User: A methionine sits on a loop of my target, the fructose-specific IIA component of the PTS system from Halanaerobium, and a designed nanobody is modelled around it.

Target: MKITEMIDKNLIDLDLNIDNKTDALSKIVHLLKKEDKIKSEDKFLAKIIEREREGSTGFGRGIAVPHGKSETVNELSLAIVRLNKGIEYHSMDGRKVNLIFMVADYQGYSPEYLKLVSKLVSWLRDNEFREDLLSAENKSEFFELFRKKEESL

Starting nanobody: QLQLVESGGGLVQAGGSLRLSCTASGFIDISGWFRQGPGKEREFVASIFADDGPIYYADSVKGRFTISRDNAKNTLYLQMNSLKSEDTAVYYCATMVFEESEGDFDPFRIYWGKGTRVTVSS

A model of the two together, with the target as the first chain:
């Protein structure tokens, strides 16, 4: 699977001004609904919150990967937001989160879902890649960083 | 299932030291120590990345606590010096693992230990 094929520029927001975790998650779920990736904001948000209660998806270095499965999801989707100011996320390294990758999928077993989340985390371990994503000036530059990363592999 | 077992807790006088240990089958991505004081929510204490990446500490413990690991023994340590009464808590180790597994719906796994109690008396 190519991550660049999963990225939709309409599901990217690089200048989000939200100051807490709950509002950030709600805003991203709204973006998925606006782009017809889910049928119900309330039902999908509940799944995201349920998963976060099992343990924060803030795996460190300013990154979070909230994810969930719901019968209300139309297709495997990735929404990406960058926050202008870091927010408290209860991450594994105690740092605030600036960059959030939300993954939505339909109910049931999905190898593509597992591979997407795992590959994202693997790429985001690269310090230079993360810093470039945080400093990208627009969506086109942001997307190109993913394209270059995939080509170098 | 990955099992995490903490040890080394106990009663200690203010200004004293304790060393906590946490043994697991492996510390793959990021591991850390958290604590929960009486009537409080669980809070971050310290973290260490598996790839020799950065170590982070909560401000309240910087300069007093040291996280380390011994990969040969699969053990995570927390050296706690200059202990204060506000350090009284149940201490938990945790590790986060990212891996694909057939039949698993969530590759983003967090494992928690059962905790070890630290009591700092004045």
């Amino acid at each position: 699977m190519k991550i660049t094929e999963m990225i939709d520029k309409n599901l990217i927001d690089l200048d989000l001004n939200i100051d807490n975790k709950t509002d950030a998650l709600s805003k991203i779920v709204h973006l998925l609904k606006k782009e017809d990736k889910i049928k119900s904001e309330d039902k999908f948000l509940a799944k995201i919150i349920e998963r976060e209660r099992e343990g924060s998806t803030g795996f460190g270095r300013g990154i979070a990967v909230p994810h969930g499965k719901s019968e209300t999801v139309n297709e495997l989707s990735l929404a990406i937001v960058r926050l202008n100011k870091g927010i408290e996320y209860h991450s594994m390294d105690g740092r605030k989160v600036n960059l959030i990758f939300m993954v939505a999928d339909y109910q049931g077993y999905s190898p593509e879902y597992l591979k997407l989340v795992s590959k994202l985390v693997s790429w985001l371990r690269d310090n230079e890649f993360r810093e470039d994503l945080l400093s990208a000036e627009n969506k086109s530059e942001f997307f190109e960083l993913f394209r270059k990363k995939e080509e170098s592999l | 299932q990955l099992q995490l077992v903490e040890s080394g807790g106990g009663l200690v006088q203010a200004g004293g030291s304790l060393r906590l240990s946490c043994t697991a089958s492996g510390f793959i991505d990021i591991s850390g120590w958290f604590r929960q004081g009486p009537g409080k929510e669980r809070e971050f204490v310290a973290s260490i990345f598996a790839d020799d990446g950065p170590i982070y500490y909560a401000d309240s413990v910087k300069g007093r606590f040291t996280i380390s690991r011994d990969n040969a023994k699969n053990t995570l340590y927390l050296q706690m010096n200059s202990l204060k009464s506000e350090d009284t808590a149940v201490y938990y180790c945790a590790t986060m693992v990212f891996e694909e597994s057939e039949g698993d719906f969530d590759p983003f796994r967090i494992y928690w230990g059962k905790g070890t109690r630290v009591t700092v008396s004045s």

How do they meet?

Reply: That methionine, M92, lies against binder I30, F34, F44, M96 and I110. The binder's long loop sets F108 against target T57, F59 and H67, while binder D29, D51 and D106 form salt bridges with target R125, R61 and R51, respectively. All structures and binding outcomes here are predicted rather than measured. Numbering is sequential along each chain, with no antibody scheme. Each round makes swaps in the parent, the best binder so far.

User: What does E100->I do?

Reply: Predicted binding is essentially unchanged, so the parent stays. The glutamate rests against target L114 and the isoleucine against S118, trading one helix contact for another.

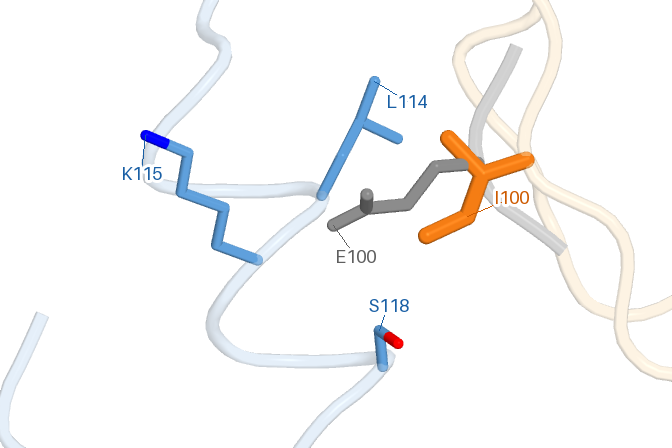
E100->I, with the old side chain gray, the new one orange, and target L114, K115 and S118 blue. Throughout, dashed lines are the polar contacts of just the one model drawn; the text goes by what most predictions agree on, which may be fewer bonds.

User: And D51->Y + D106->F?

Reply: Computed binding goes down sharply. Neither aromatic can replace an aspartate's salt bridge to target R61 or R51. However, the variant cannot be placed reliably on the target, so lost charge and added bulk are only possible causes, and neither swap can be singled out.

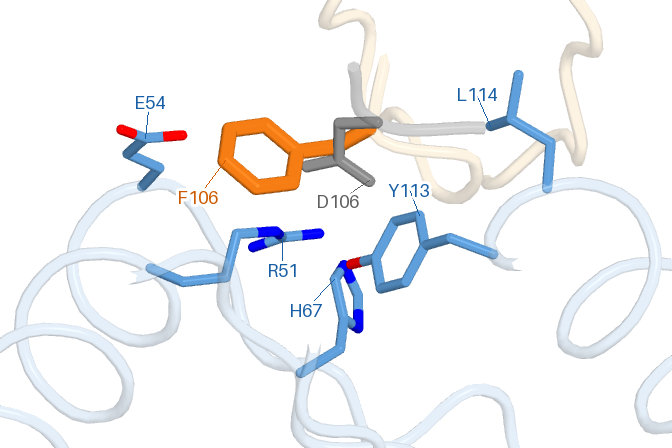
D106->F with target R51, E54 and H67.

User: How about I30->K + E99->S?

Reply: It is expected to be a weaker binder. Binder I30 touches target M92 and D93, whereas the lysine hydrogen-bonds to the F59 backbone and approaches the similarly charged R125. Binder S47 also loses target D93, and binder F49 and D51 lose R61. Position 99 has no stable contact either way, making the lysine the likelier cause.

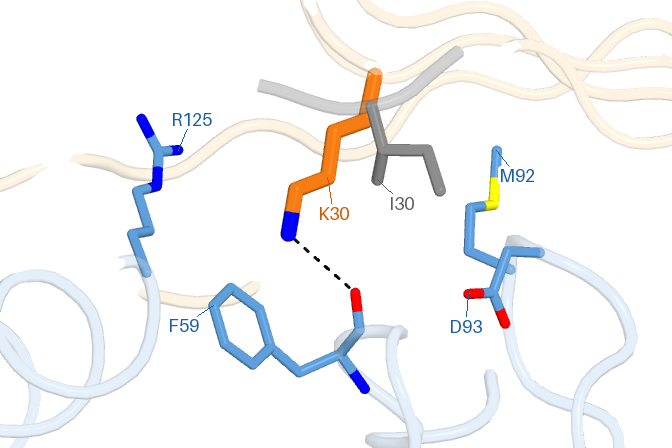
I30->K with target F59, M92, D93 and R125.

User: What happens with S47->I?

Reply: It scores far below the parent. The small, polar serine fits against target D93. The variant has no trustworthy pose, but a branched hydrocarbon plausibly crowds that charged residue.

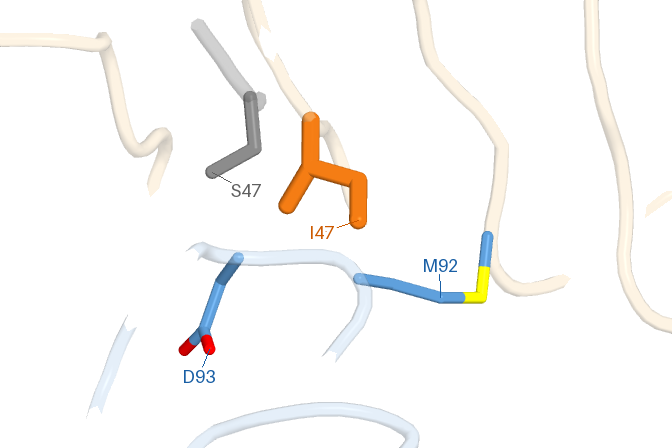
S47->I with target M92 and D93.

User: And F108->M?

Reply: Predicted binding is improved, and this becomes the parent. Methionine keeps the backbone hydrogen bond to target R51 and the packing against T57, F59 and H67, and also reaches V65 and V117. Binder P107 gains target H67 and Y113. A flexible chain probably fits this largely nonpolar patch better than a rigid ring, although binder I30 loses target D93 and binder D51 loses its salt bridge in this model.

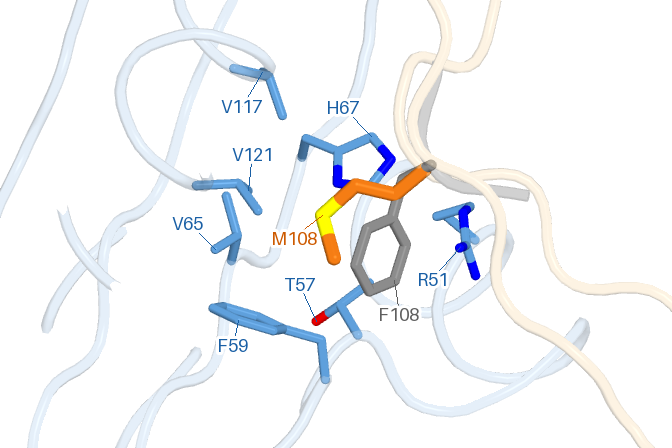
F108->M with target T57, F59, V65, H67 and V117.

User: What about F105->L + D106->T?

Reply: It scores about level with the parent and is not kept. Leucine retains target Y109 but not G108. Threonine gives up the salt bridge to target R51 and the hydrogen bond to H67, yet removes a negative charge near E54. The backbone of binder P107 now hydrogen-bonds to target R51 and H67, which may compensate.

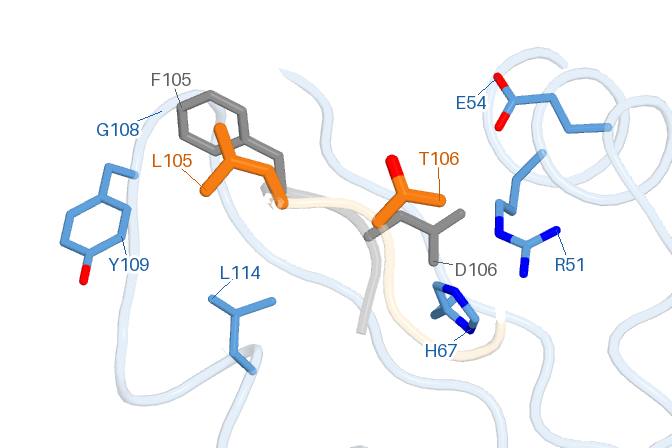
F105->L + D106->T with target R51, E54, H67 and Y109.

User: How does E99->H + F105->T fare?

Reply: It is superior by the score, so both swaps join M108 in the parent. Binder residue 99 only grazes target L114, before and after. The phenylalanine lies against target G108 and Y109, while the threonine just brushes K69 and Y113. These contacts do not explain the gain, and neither swap can take sole credit.

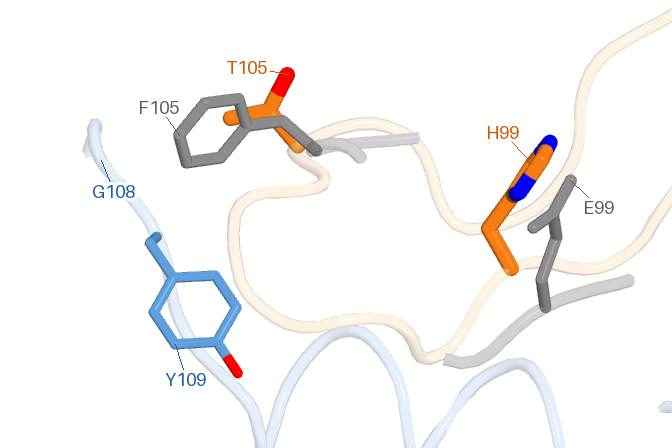
E99->H + F105->T with target G108 and Y109.

User: And D29->Y + G53->D?

Reply: Computed binding holds about steady, and the parent stays. Tyrosine replaces the salt bridge to target R125 with packing against R125 and F59, perhaps an even trade. Binder residue 53 still only skims target R61, and binder M108 loses target V65.

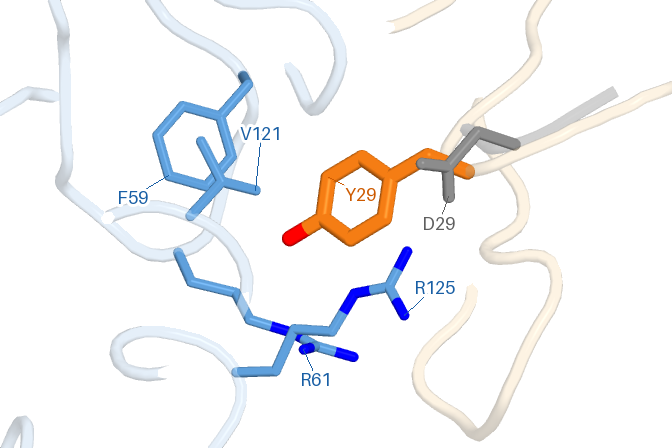
D29->Y with target F59 and R125.

User: What comes of G103->R + R109->E?

Reply: Predicted binding is much the same, so neither is carried forward. Binder G103 has only faint contact with target Y109, as does binder R109 with target R51. Their replacements find no steady partner, which may be why the charge changes matter little.

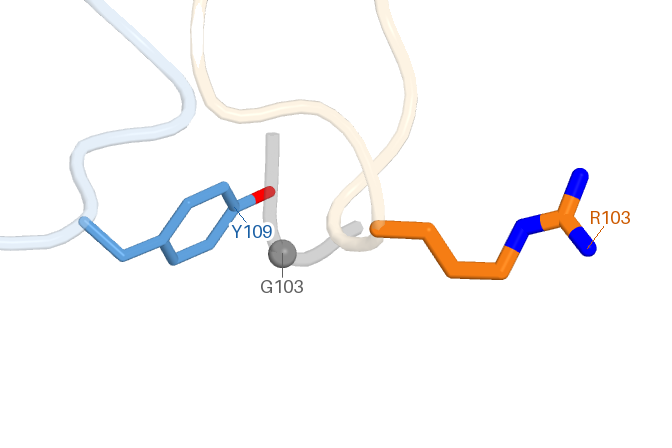
G103->R with target Y109.

User: And S31->R + G53->Q?

Reply: This pair is inferior by the score. The serine brushes target M92, but the arginine makes no lasting contact. Glutamine packs against target R61, which glycine hardly reaches. The contacts offer no clear reason for the drop.

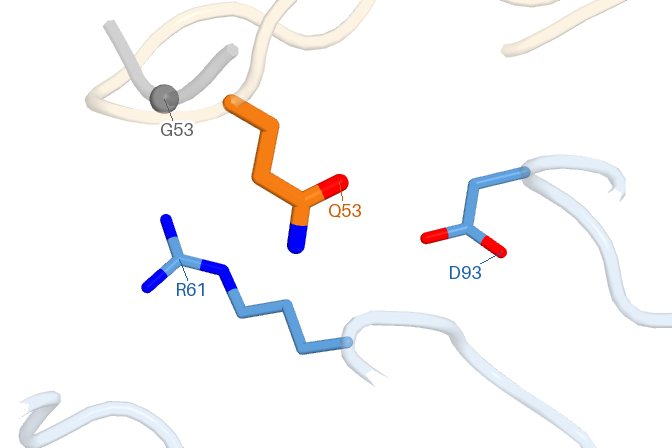
G53->Q with target R61 and D93.

User: What does I110->T do?

Reply: It scores roughly even with the parent, which stays. Isoleucine lies against target G55, S56 and M92, whereas the smaller threonine only grazes S56 and M92, and binder F98 loses target F59. Close packing at position 110 therefore seems dispensable.

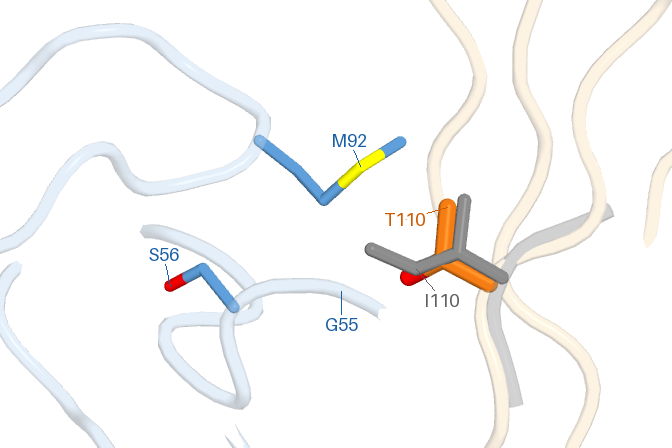
I110->T with target G55, S56 and M92.

User: How about I30->P + P107->N?

Reply: Predicted binding is reduced. Proline at 30 keeps target M92 but loses D93. Binder P107 nestles among target H67, Y113, L114 and V117, while asparagine keeps only L114, hydrogen-bonding to its backbone. Other contacts shift both ways: binder F44 loses target M92, for example, and binder F49 gains target G60. Lost nonpolar packing is a plausible cause, though either swap could be responsible.

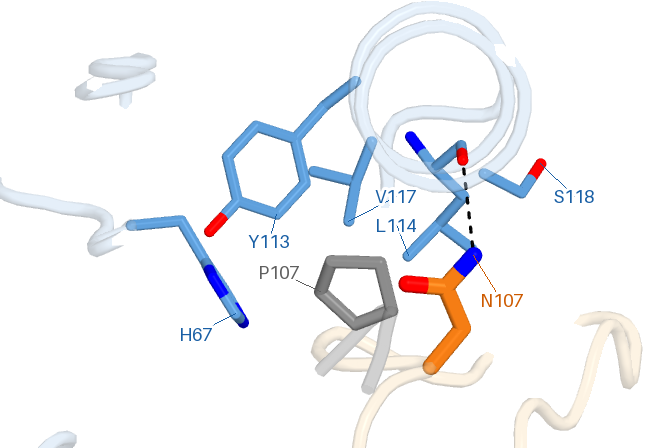
P107->N with target H67, Y113, L114 and V117.

User: And G103->I + D104->Y?

Reply: Computed binding hardly moves, so the parent stands. Both original residues lightly touch target Y109, and neither replacement does. Binder residue 104 still skims target L114, while binder M108 loses target V65. The larger side chains apparently find little to rest on.

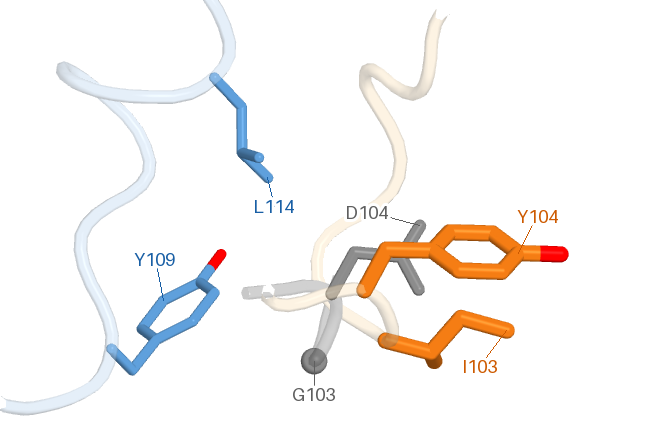
G103->I + D104->Y with target Y109 and L114.

User: What about E102->L + I110->H?

Reply: It scores below the parent. Leucine loses most of the glutamate's contact with target Y109. Histidine keeps target G55 and hydrogen-bonds to R51 and the S56 backbone, but leaves M92, while binder M96 gains target T57. The new bonds may not repay the cost of burying a polar ring, or the loss may come from position 102.

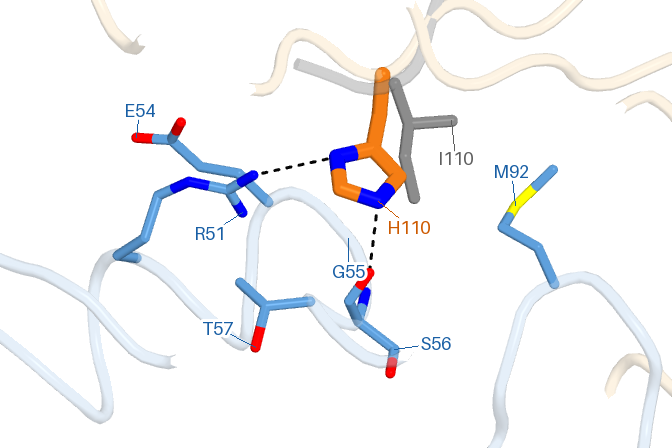
I110->H with target R51, G55, S56 and M92.

User: And D29->E + I110->E?

Reply: Predicted binding is about unchanged, and the parent stays. Glutamate at 29 preserves the salt bridge to target R125. At 110 it still lies against target G55 and M92 and hydrogen-bonds to the S56 backbone. Binder A94 gains contact with target M92 as binder F44 loses it, so much of the interface is conserved.

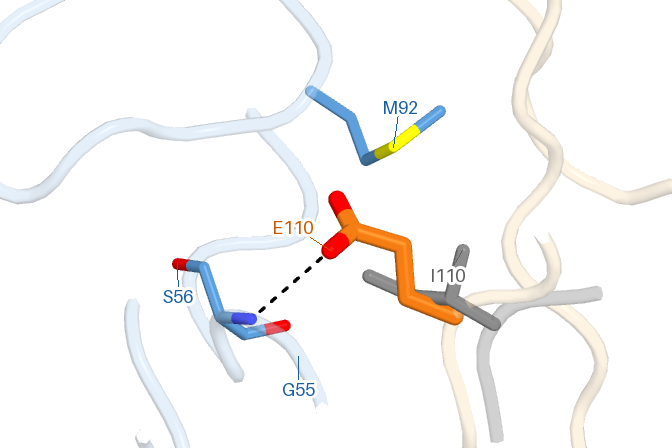
I110->E with target G55, S56 and M92.

User: Which design is best overall?

Reply: The one carrying E99->H + F105->T + F108->M. It is expected to be a much stronger binder than the start, with moderate confidence in its modelled interface.

Its sequence: QLQLVESGGGLVQAGGSLRLSCTASGFIDISGWFRQGPGKEREFVASIFADDGPIYYADSVKGRFTISRDNAKNTLYLQMNSLKSEDTAVYYCATMVFHESEGDTDPMRIYWGKGTRVTVSS

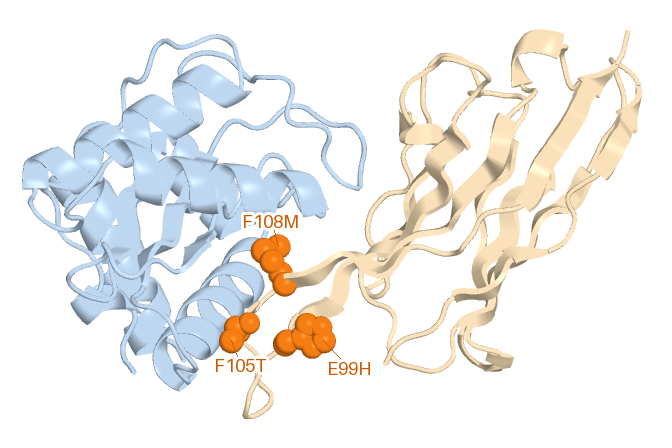
The whole final complex, with the target pale blue, the binder pale orange, and side chains changed from the start as orange spheres.

User: What does this target want from a binder?

Reply: The predictions favor a flexible, nonpolar side chain at binder position 108, against target T57, F59, V65 and H67, with proline at 107 meeting the neighboring helix. They favor hydrophobic binder residues at 30, 34, 44 and 96 around target M92, and a small one at 47 beside target D93, though 34, 44 and 96 are supported by contacts alone. Binder H99 and T105 are favored as a pair, for unclear reasons.

Acidic binder residues at 29, 51 and 106 complement the target's arginines, but no single salt bridge appears essential. Binder positions 100, 103, 104 and 109 tolerate the swaps tried, and 110 accepts threonine or glutamate.

The predictions argue most strongly against isoleucine at 47 and aromatics at 51 and 106 together. They also disfavor the pairs containing lysine or proline at 30, asparagine at 107, arginine at 31 with glutamine at 53, or leucine at 102 with histidine at 110, without isolating any one swap.